# Fitting a nanobody to the strands and helix of an HMA domain

This site posed a mixed chemical problem: strands bearing hydrophobic side chains and exposed backbone lay beside a helix rich in glutamates. A binder had to cover nonpolar surface while compensating the polar groups it took out of water. The target was an HMA domain-containing protein from Lactobacillales.

Target sequence: MQKILAEVKDMYCYHCEEDIVEALEKIDGVLLAGADFKHNRLVLAYDEKRFSKTQLSDIVTSVGFTVTRVLEKP

Starting nanobody: QVQLVEYGGGSVQAGGYLRLSCVASGSTSSIYVMGWYRQAPGKERELVASIQSYGSTFYADSVKGRFTISRDNAKNTVYLQMNSLKPEDTAVYYCAALSSDYEVDLYWGQGTQVTVSS

Computed backbone of the complex, before any changes:
Amino acid sequence: MQKILAEVKDMYCYHCEEDIVEALEKIDGVLLAGADFKHNRLVLAYDEKRFSKTQLSDIVTSVGFTVTRVLEKP
Amino acid sequence: QVQLVEYGGGSVQAGGYLRLSCVASGSTSSIYVMGWYRQAPGKERELVASIQSYGSTFYADSVKGRFTISRDNAKNTVYLQMNSLKPEDTAVYYCAALSSDYEVDLYWGQGTQVTVSS
Repeated sequence: MQKILAEVKDMYCYHCEEDIVEALEKIDGVLLAGADFKHNRLVLAYDEKRFSKTQLSDIVTSVGFTVTRVLEKP
Repeated sequence: QVQLVEYGGGSVQAGGYLRLSCVASGSTSSIYVMGWYRQAPGKERELVASIQSYGSTFYADSVKGRFTISRDNAKNTVYLQMNSLKPEDTAVYYCAALSSDYEVDLYWGQGTQVTVSS
């Protein structure tokens, strides 16, 4: 099980947060996703056997936003 | 650290309702999202519903229109109102939380049994 903190460009509204989280939480291998539109942050817990961090960028792009940076997990 | 405790499980006949609650304690201000998973016998654990710290919600297709997730921030408690229950809703229901303070952490409760009989 892996965890990511990421920065997402232009996630500045409630509906933006909802769209991103819904798209992620439908994906097999995504355990739980959380968003904070006030700080442009996305947190994710996932099963690395079923999901990869490169898929995160693709999914976020598919709903109209951009991952600008994957922030270091410890 | 965050600790999660589930309440409200039990047995009910089909068509009935139950309300689950999950009380969070510890470092709860860093929680981004809380949710409910369920695991039926012989099946994989599946996400049922989640609620973000700002209140947006997600529901699995199998429960949309029947289940409602909500949060009472004053009590650090998340609820799952389960209406129009079906035998296929029978499972152990787990509360989960994802937090981020100086690292991202996923927490689980111990689970509560829900049994829906015909």

All structures and binding effects here were computed, and only experiments could confirm them. Numbering ran sequentially along each chain rather than following an antibody scheme. Each design made replacements in the incumbent, the best nanobody so far, and was compared with it.

## L to F at position 106

In the binder's CDR3, L106 rested against target M1 and A45. With phenylalanine there, the design outperformed the starting nanobody in silico and became the incumbent. F106 kept both contacts and added target L31 and L32. Broader hydrophobic coverage probably outweighed a lost hydrogen bond between the binder's V104 backbone and target K3.

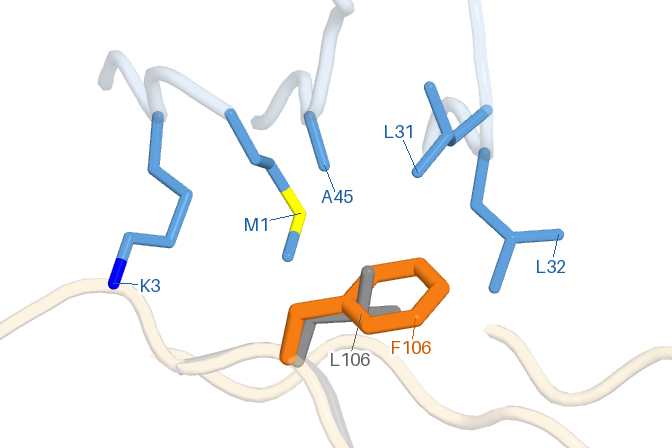
L to F at position 106, with the old side chain gray, the new one orange, and target M1, L31, L32 and A45 blue. In every panel, a dashed line is a polar contact in that particular model; the discussion ignores those that don't recur across predictions.

## S to P at position 50

S50, in CDR2, formed a hydrogen bond with target E25. The proline design underperformed badly in silico. P50 still touched that glutamate but could not donate a hydrogen bond, and binder Y54 lost contact with target D36. Proline may also have strained the local backbone.

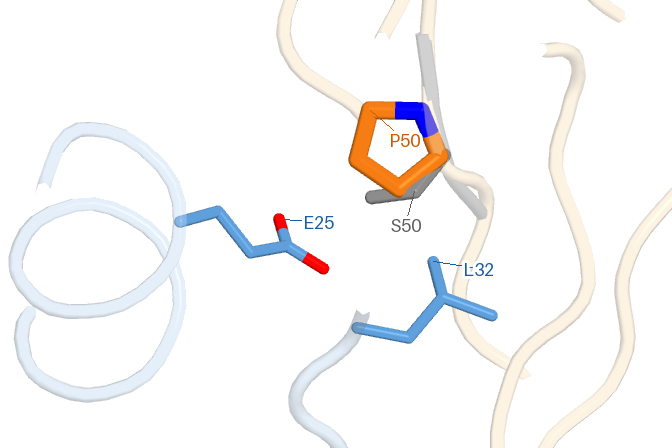
S to P at position 50, beside target E25 and L32.

## Y to F at position 32, Y to S at position 54, F to L at position 106

Binder Y32, in CDR1, lay against target G34, A35, D36 and V43. Binder Y54 hydrogen-bonded to target D36 and touched F37 and K38, while binder F106 covered its hydrophobic patch. In silico, the combination underperformed by a wide margin.

F32 kept the tyrosine's contacts, S54 switched to target E17, and L106 reached only target M1 and L32. Losing two aromatic rings may have reduced burial, but no replacement was isolated.

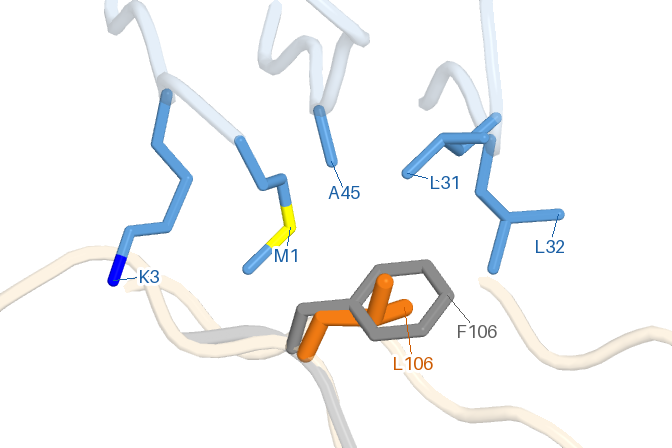
F to L at position 106, near target M1, L31, L32 and A45.

## S to N at position 50, S to H at position 56

Both CDR2 serines made hydrogen bonds, S50 to target E25 and S56 to target Y14. Their joint replacement greatly underperformed in silico. N50 preserved its bond, while H56 traded target Y14 for E22, and binder L47 and Y54 lost interactions. The larger side chains perhaps crowded the loop against the helix.

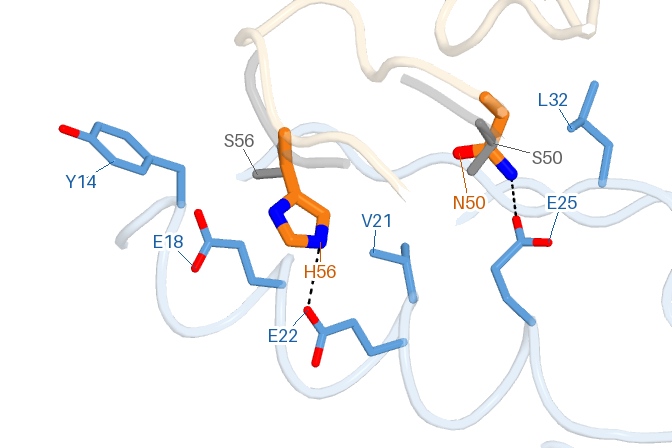
S to N at position 50 and S to H at position 56, with target Y14, E18, E22 and E25.

## S to R at position 53, Y to S at position 54

Binder S53 had no consistent partner, and its neighbor Y54 engaged target D36, F37 and K38. This design outperformed the incumbent in silico, and both replacements were carried forward.

R53 formed a salt bridge with target D36, while S54 touched target Y14 and hydrogen-bonded to E17. S54 had also appeared in an underperforming design, so the arginine may have compensated for the tyrosine's removal by giving the aspartate a new partner.

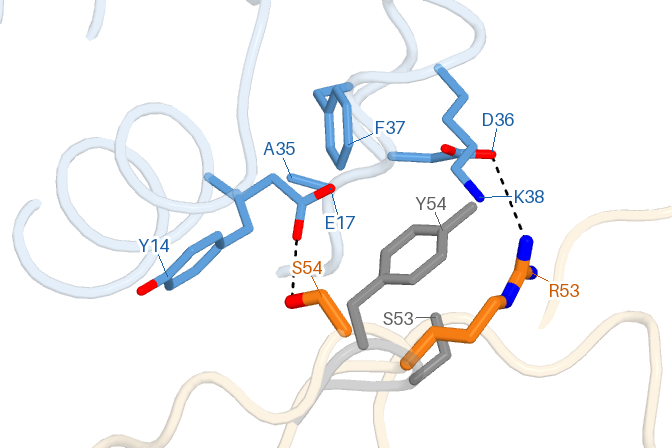
S to R at position 53 and Y to S at position 54, with target Y14, E17 and D36.

## V to T at position 33, S to G at positions 54 and 56

Binder V33 sat on target L32, A33 and G34. S54 contacted target Y14 and E17, and S56 touched target E18. The resulting design outperformed in silico and took over as incumbent.

T33, shaped like valine but carrying a hydroxyl, hydrogen-bonded to the backbone of target A33. The glycines made little contact but may have let CDR2 settle differently: the binder's T57 backbone gained a bond to target E18, although binder Q52 lost two bonds to the target backbone. Credit could not be divided among the three.

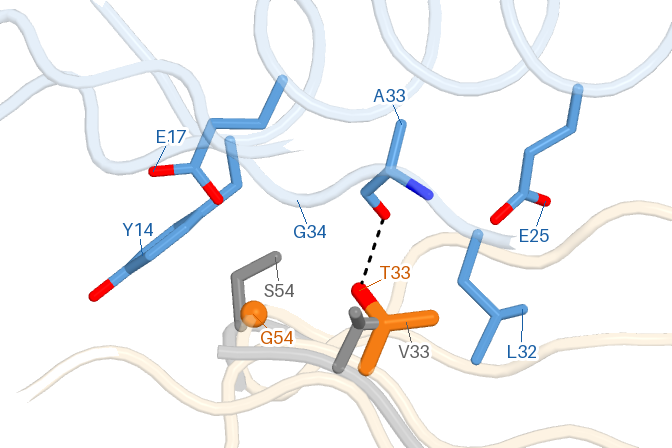
V to T at position 33 and S to G at position 54, with target Y14, E17, L32 and A33.

## G to M at position 54, F to Q at position 58, A to I at position 97

Binder F58 spanned target E22, E25 and K26. G54 only grazed target Y14 and E17, as binder A97 did target L32. This design underperformed in silico. M54 reached target Y14 and I97 added little, while Q58 retained only target E22. Reduced helix coverage was a plausible cause, as was the loss of binder T57's hydrogen bond.

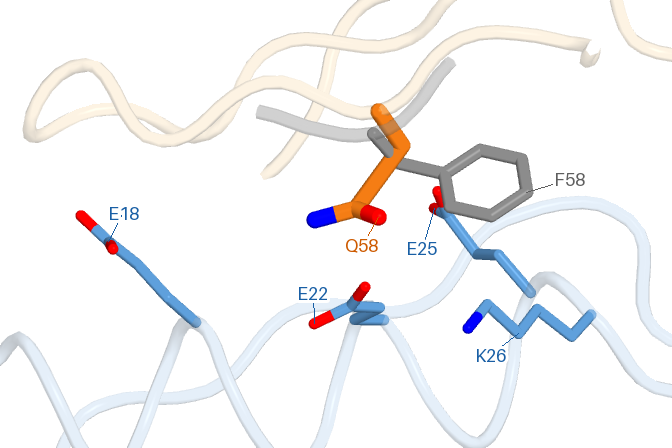
F to Q at position 58, beside target E22, E25 and K26.

## G to F at position 35, E to W at position 103

Binder G35 scarcely reached target L32, and binder E103 had no stable contact. Together, the replacements strongly underperformed in silico. F35 met target L32 and W103 met target L5, R41 and L71, but the nanobody shifted, losing T33's hydrogen bond and some Y32 packing. The added bulk apparently disturbed the existing fit.

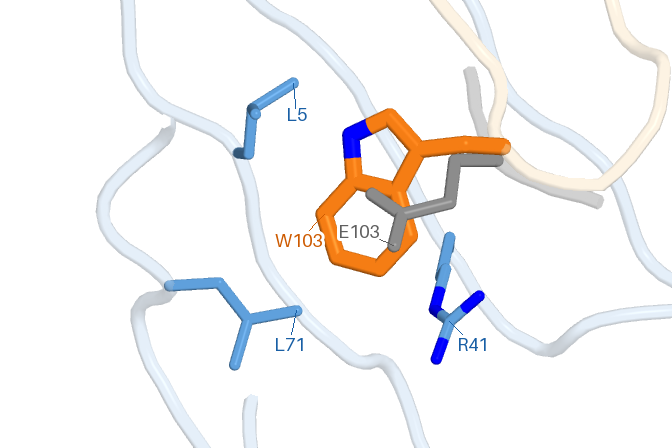
E to W at position 103, near target L5, R41 and L71, with the old binder overlaid on the new pose.

## S to D at position 100, D to S at position 105

In CDR3, S100 brushed target L5 and V43, and D105 brushed target K3. The design roughly matched the incumbent in silico and was not adopted. Both new side chains remained peripheral, which probably explained why moving the charge mattered little.

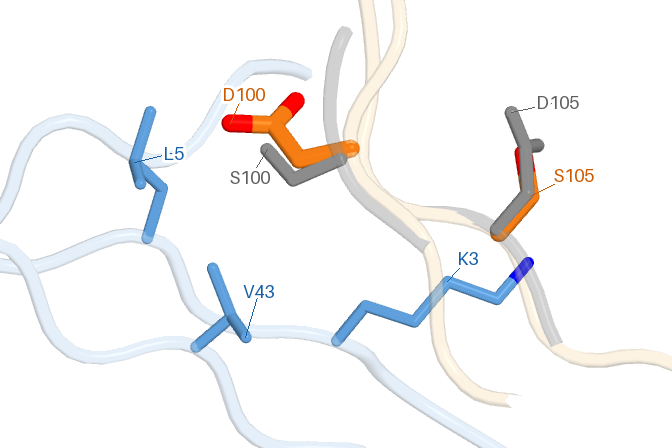
S to D at position 100 and D to S at position 105, with target K3, L5 and V43.

## L to D at position 98

Binder L98 nestled among target L32, A33, V43 and L44. Aspartate underperformed severely in silico, and no reliable binding arrangement emerged. Burying a carboxylate among nonpolar groups would probably cost hydration without supplying a partner.

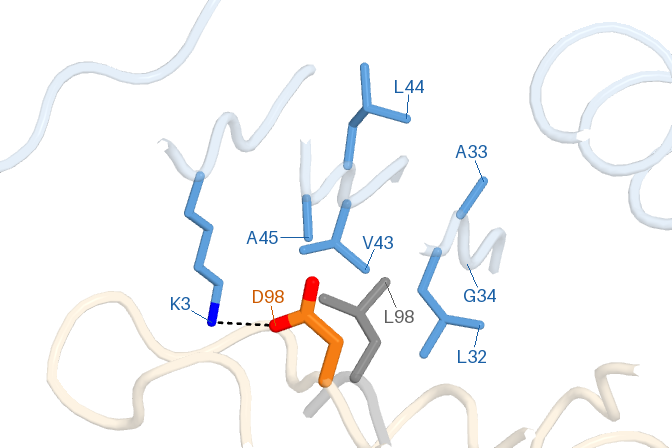
L to D at position 98, with target L32, A33, V43 and L44.

## G to Y at position 35, G to N at position 54, G to A at position 56

These binder glycines made only glancing contacts: G35 with target L32, G54 with target Y14 and E17, and G56 with target E18. In silico, the design underperformed heavily and could not be placed with confidence. Crowding at position 35 would fit the earlier phenylalanine design too, though neither tested it alone.

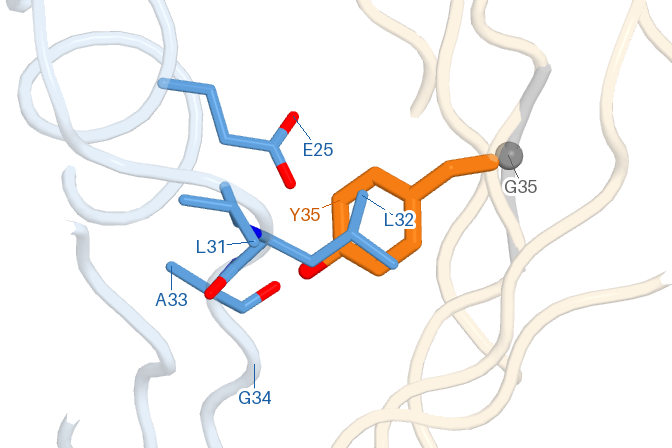
G to Y at position 35, overlaid on the earlier pose beside target L31, L32 and A33.

## L to M at position 98

The binder's branched L98 occupied the patch around target L32 and V43. With methionine, the design underperformed by a large margin in silico. M98 kept every partner and added target A45, while binder Y32 lost some packing and Q52 regained hydrogen bonds. These contacts did not explain so large a drop; leucine's shape and lower flexibility may have mattered.

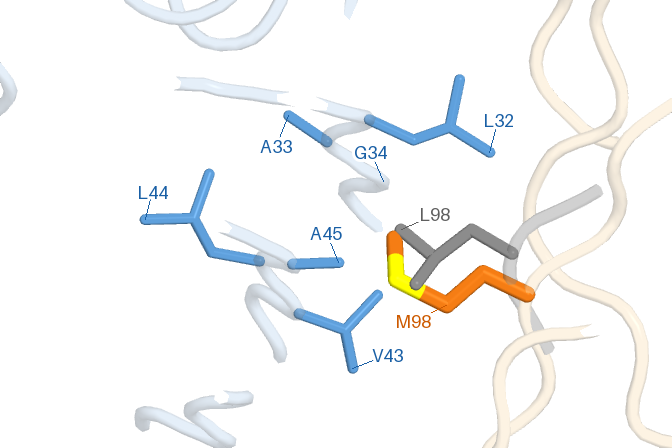
L to M at position 98, among target L32, V43, L44 and A45.

## Y to H at position 32, G to H at position 56

Binder Y32 covered target G34 through D36 and V43, whereas G56 hardly met target E18. The histidine pair underperformed in silico. H32 packed only on target G34 and bonded to the A35 backbone, while H56 engaged target Y14, E17 and E18. The binder lost R53's salt bridge and T57's hydrogen bond, suggesting that new contacts displaced more useful ones.

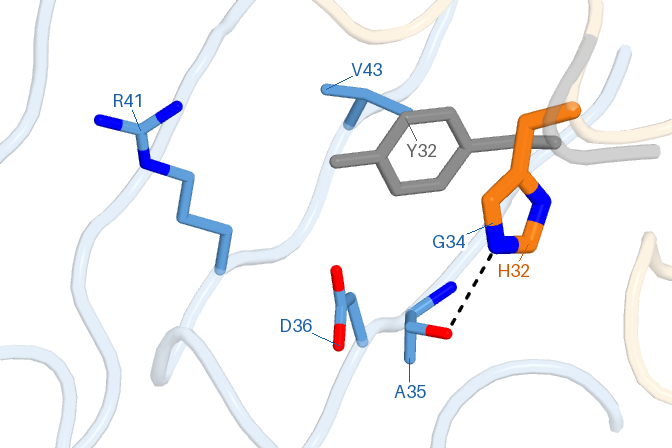
Y to H at position 32, with target G34, A35, D36 and V43.

## L to W at position 98

The incumbent's L98 contacted target L32, A33, V43 and L44. Tryptophan greatly underperformed leucine in silico, yielding no dependable pose. Its double ring was probably too large for the space.

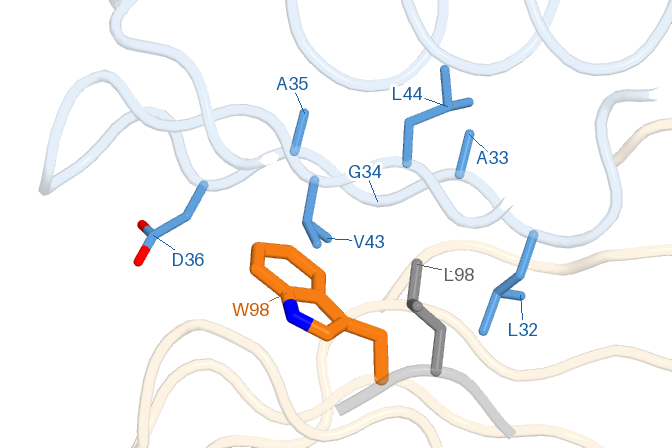
L to W at position 98, near target L32, A33, V43 and L44.

## D to S at position 105

Binder D105 lay just within reach of target K3. Serine performed about level with it in silico, so the incumbent stayed. S105 was equally marginal, suggesting that the salt bridge made here in the starting nanobody was dispensable.

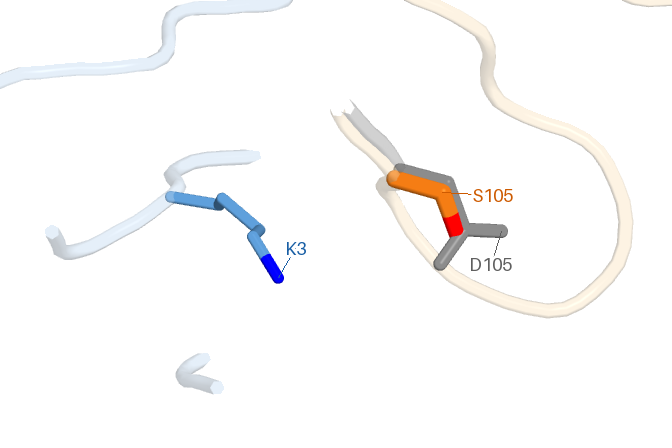
D to S at position 105, beside target K3.

## R to N at position 53, G to S at position 54, F to S at position 58

Binder R53 paired with target D36, G54 skimmed target Y14 and E17, and F58 lay across target E22, E25 and K26. This combination underperformed sharply in silico. S54 and S58 hydrogen-bonded to target E17 and E25, respectively, but N53 found no steady partner, and binder K64 approached the like-charged target K26. The new bonds apparently could not replace a salt bridge and aromatic packing.

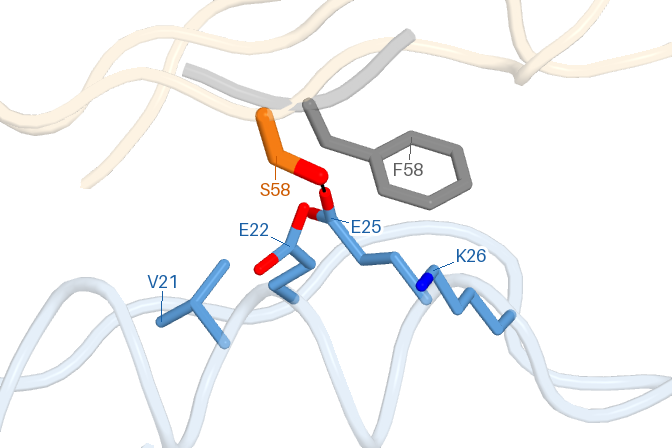
F to S at position 58, with target V21, E22, E25 and K26.

## G to S at position 54, F to S at position 58, F to L at position 106

Binder G54 sat loosely by target Y14 and E17, F58 covered the helix, and F106 touched target M1, L31, L32 and A45. In silico, the design underperformed the incumbent by far. The serines again bonded to target E17 and E25, and L106 kept all four partners. With R53 retained, the missing rings were the likeliest explanation, though their separate costs were unresolved.

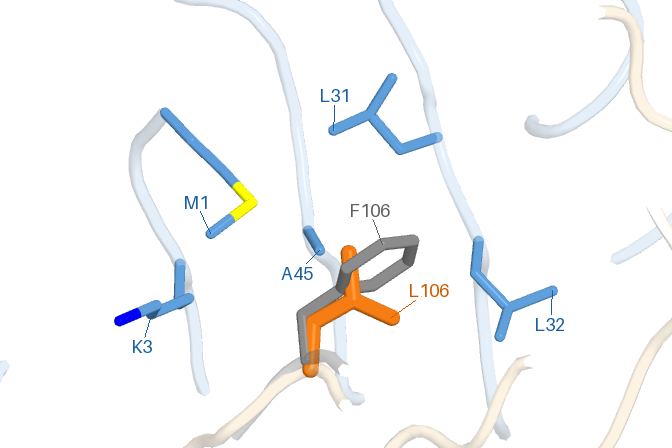
F to L at position 106, against target M1, L31, L32 and A45.

## The final design and what the target favored

The best design carried V to T at position 33, S to R at position 53, Y to G at position 54 (by way of serine), S to G at position 56 and L to F at position 106. It far outperformed the starting nanobody in silico, with a confidently predicted interface.

Final sequence: QVQLVEYGGGSVQAGGYLRLSCVASGSTSSIYTMGWYRQAPGKERELVASIQRGGGTFYADSVKGRFTISRDNAKNTVYLQMNSLKPEDTAVYYCAALSSDYEVDFYWGQGTQVTVSS

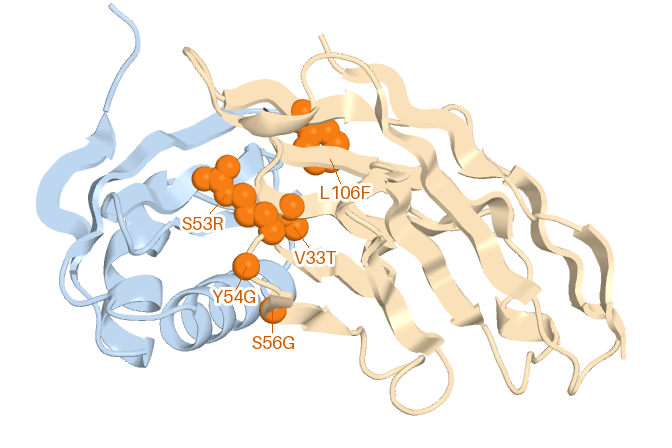
The final complex, with the target pale blue, the binder pale orange and side chains that differ from the start as orange spheres.

On the target's strands, the predictions favored closely fitted hydrophobic binder residues: leucine specifically at 98, phenylalanine at 106 and tyrosine at 32, with threonine at 33 bonding to exposed backbone. Around the acidic residues, they favored a small hydrogen-bond donor at 50, arginine at 53 and phenylalanine at 58, alongside glycines at 54 and 56. Framework Y37 and E44, never varied, supplied a hydrogen bond to target L31 and a salt bridge to target R50.

The preferences at binder positions 50, 98 and 106 had support from single replacements; the others came from combinations. Positions 100 and 105 tolerated the changes tried. The predictions argued against charge or altered shape at 98, proline at 50 and, less certainly, bulk at 35 or 56 and a polar side chain at 58.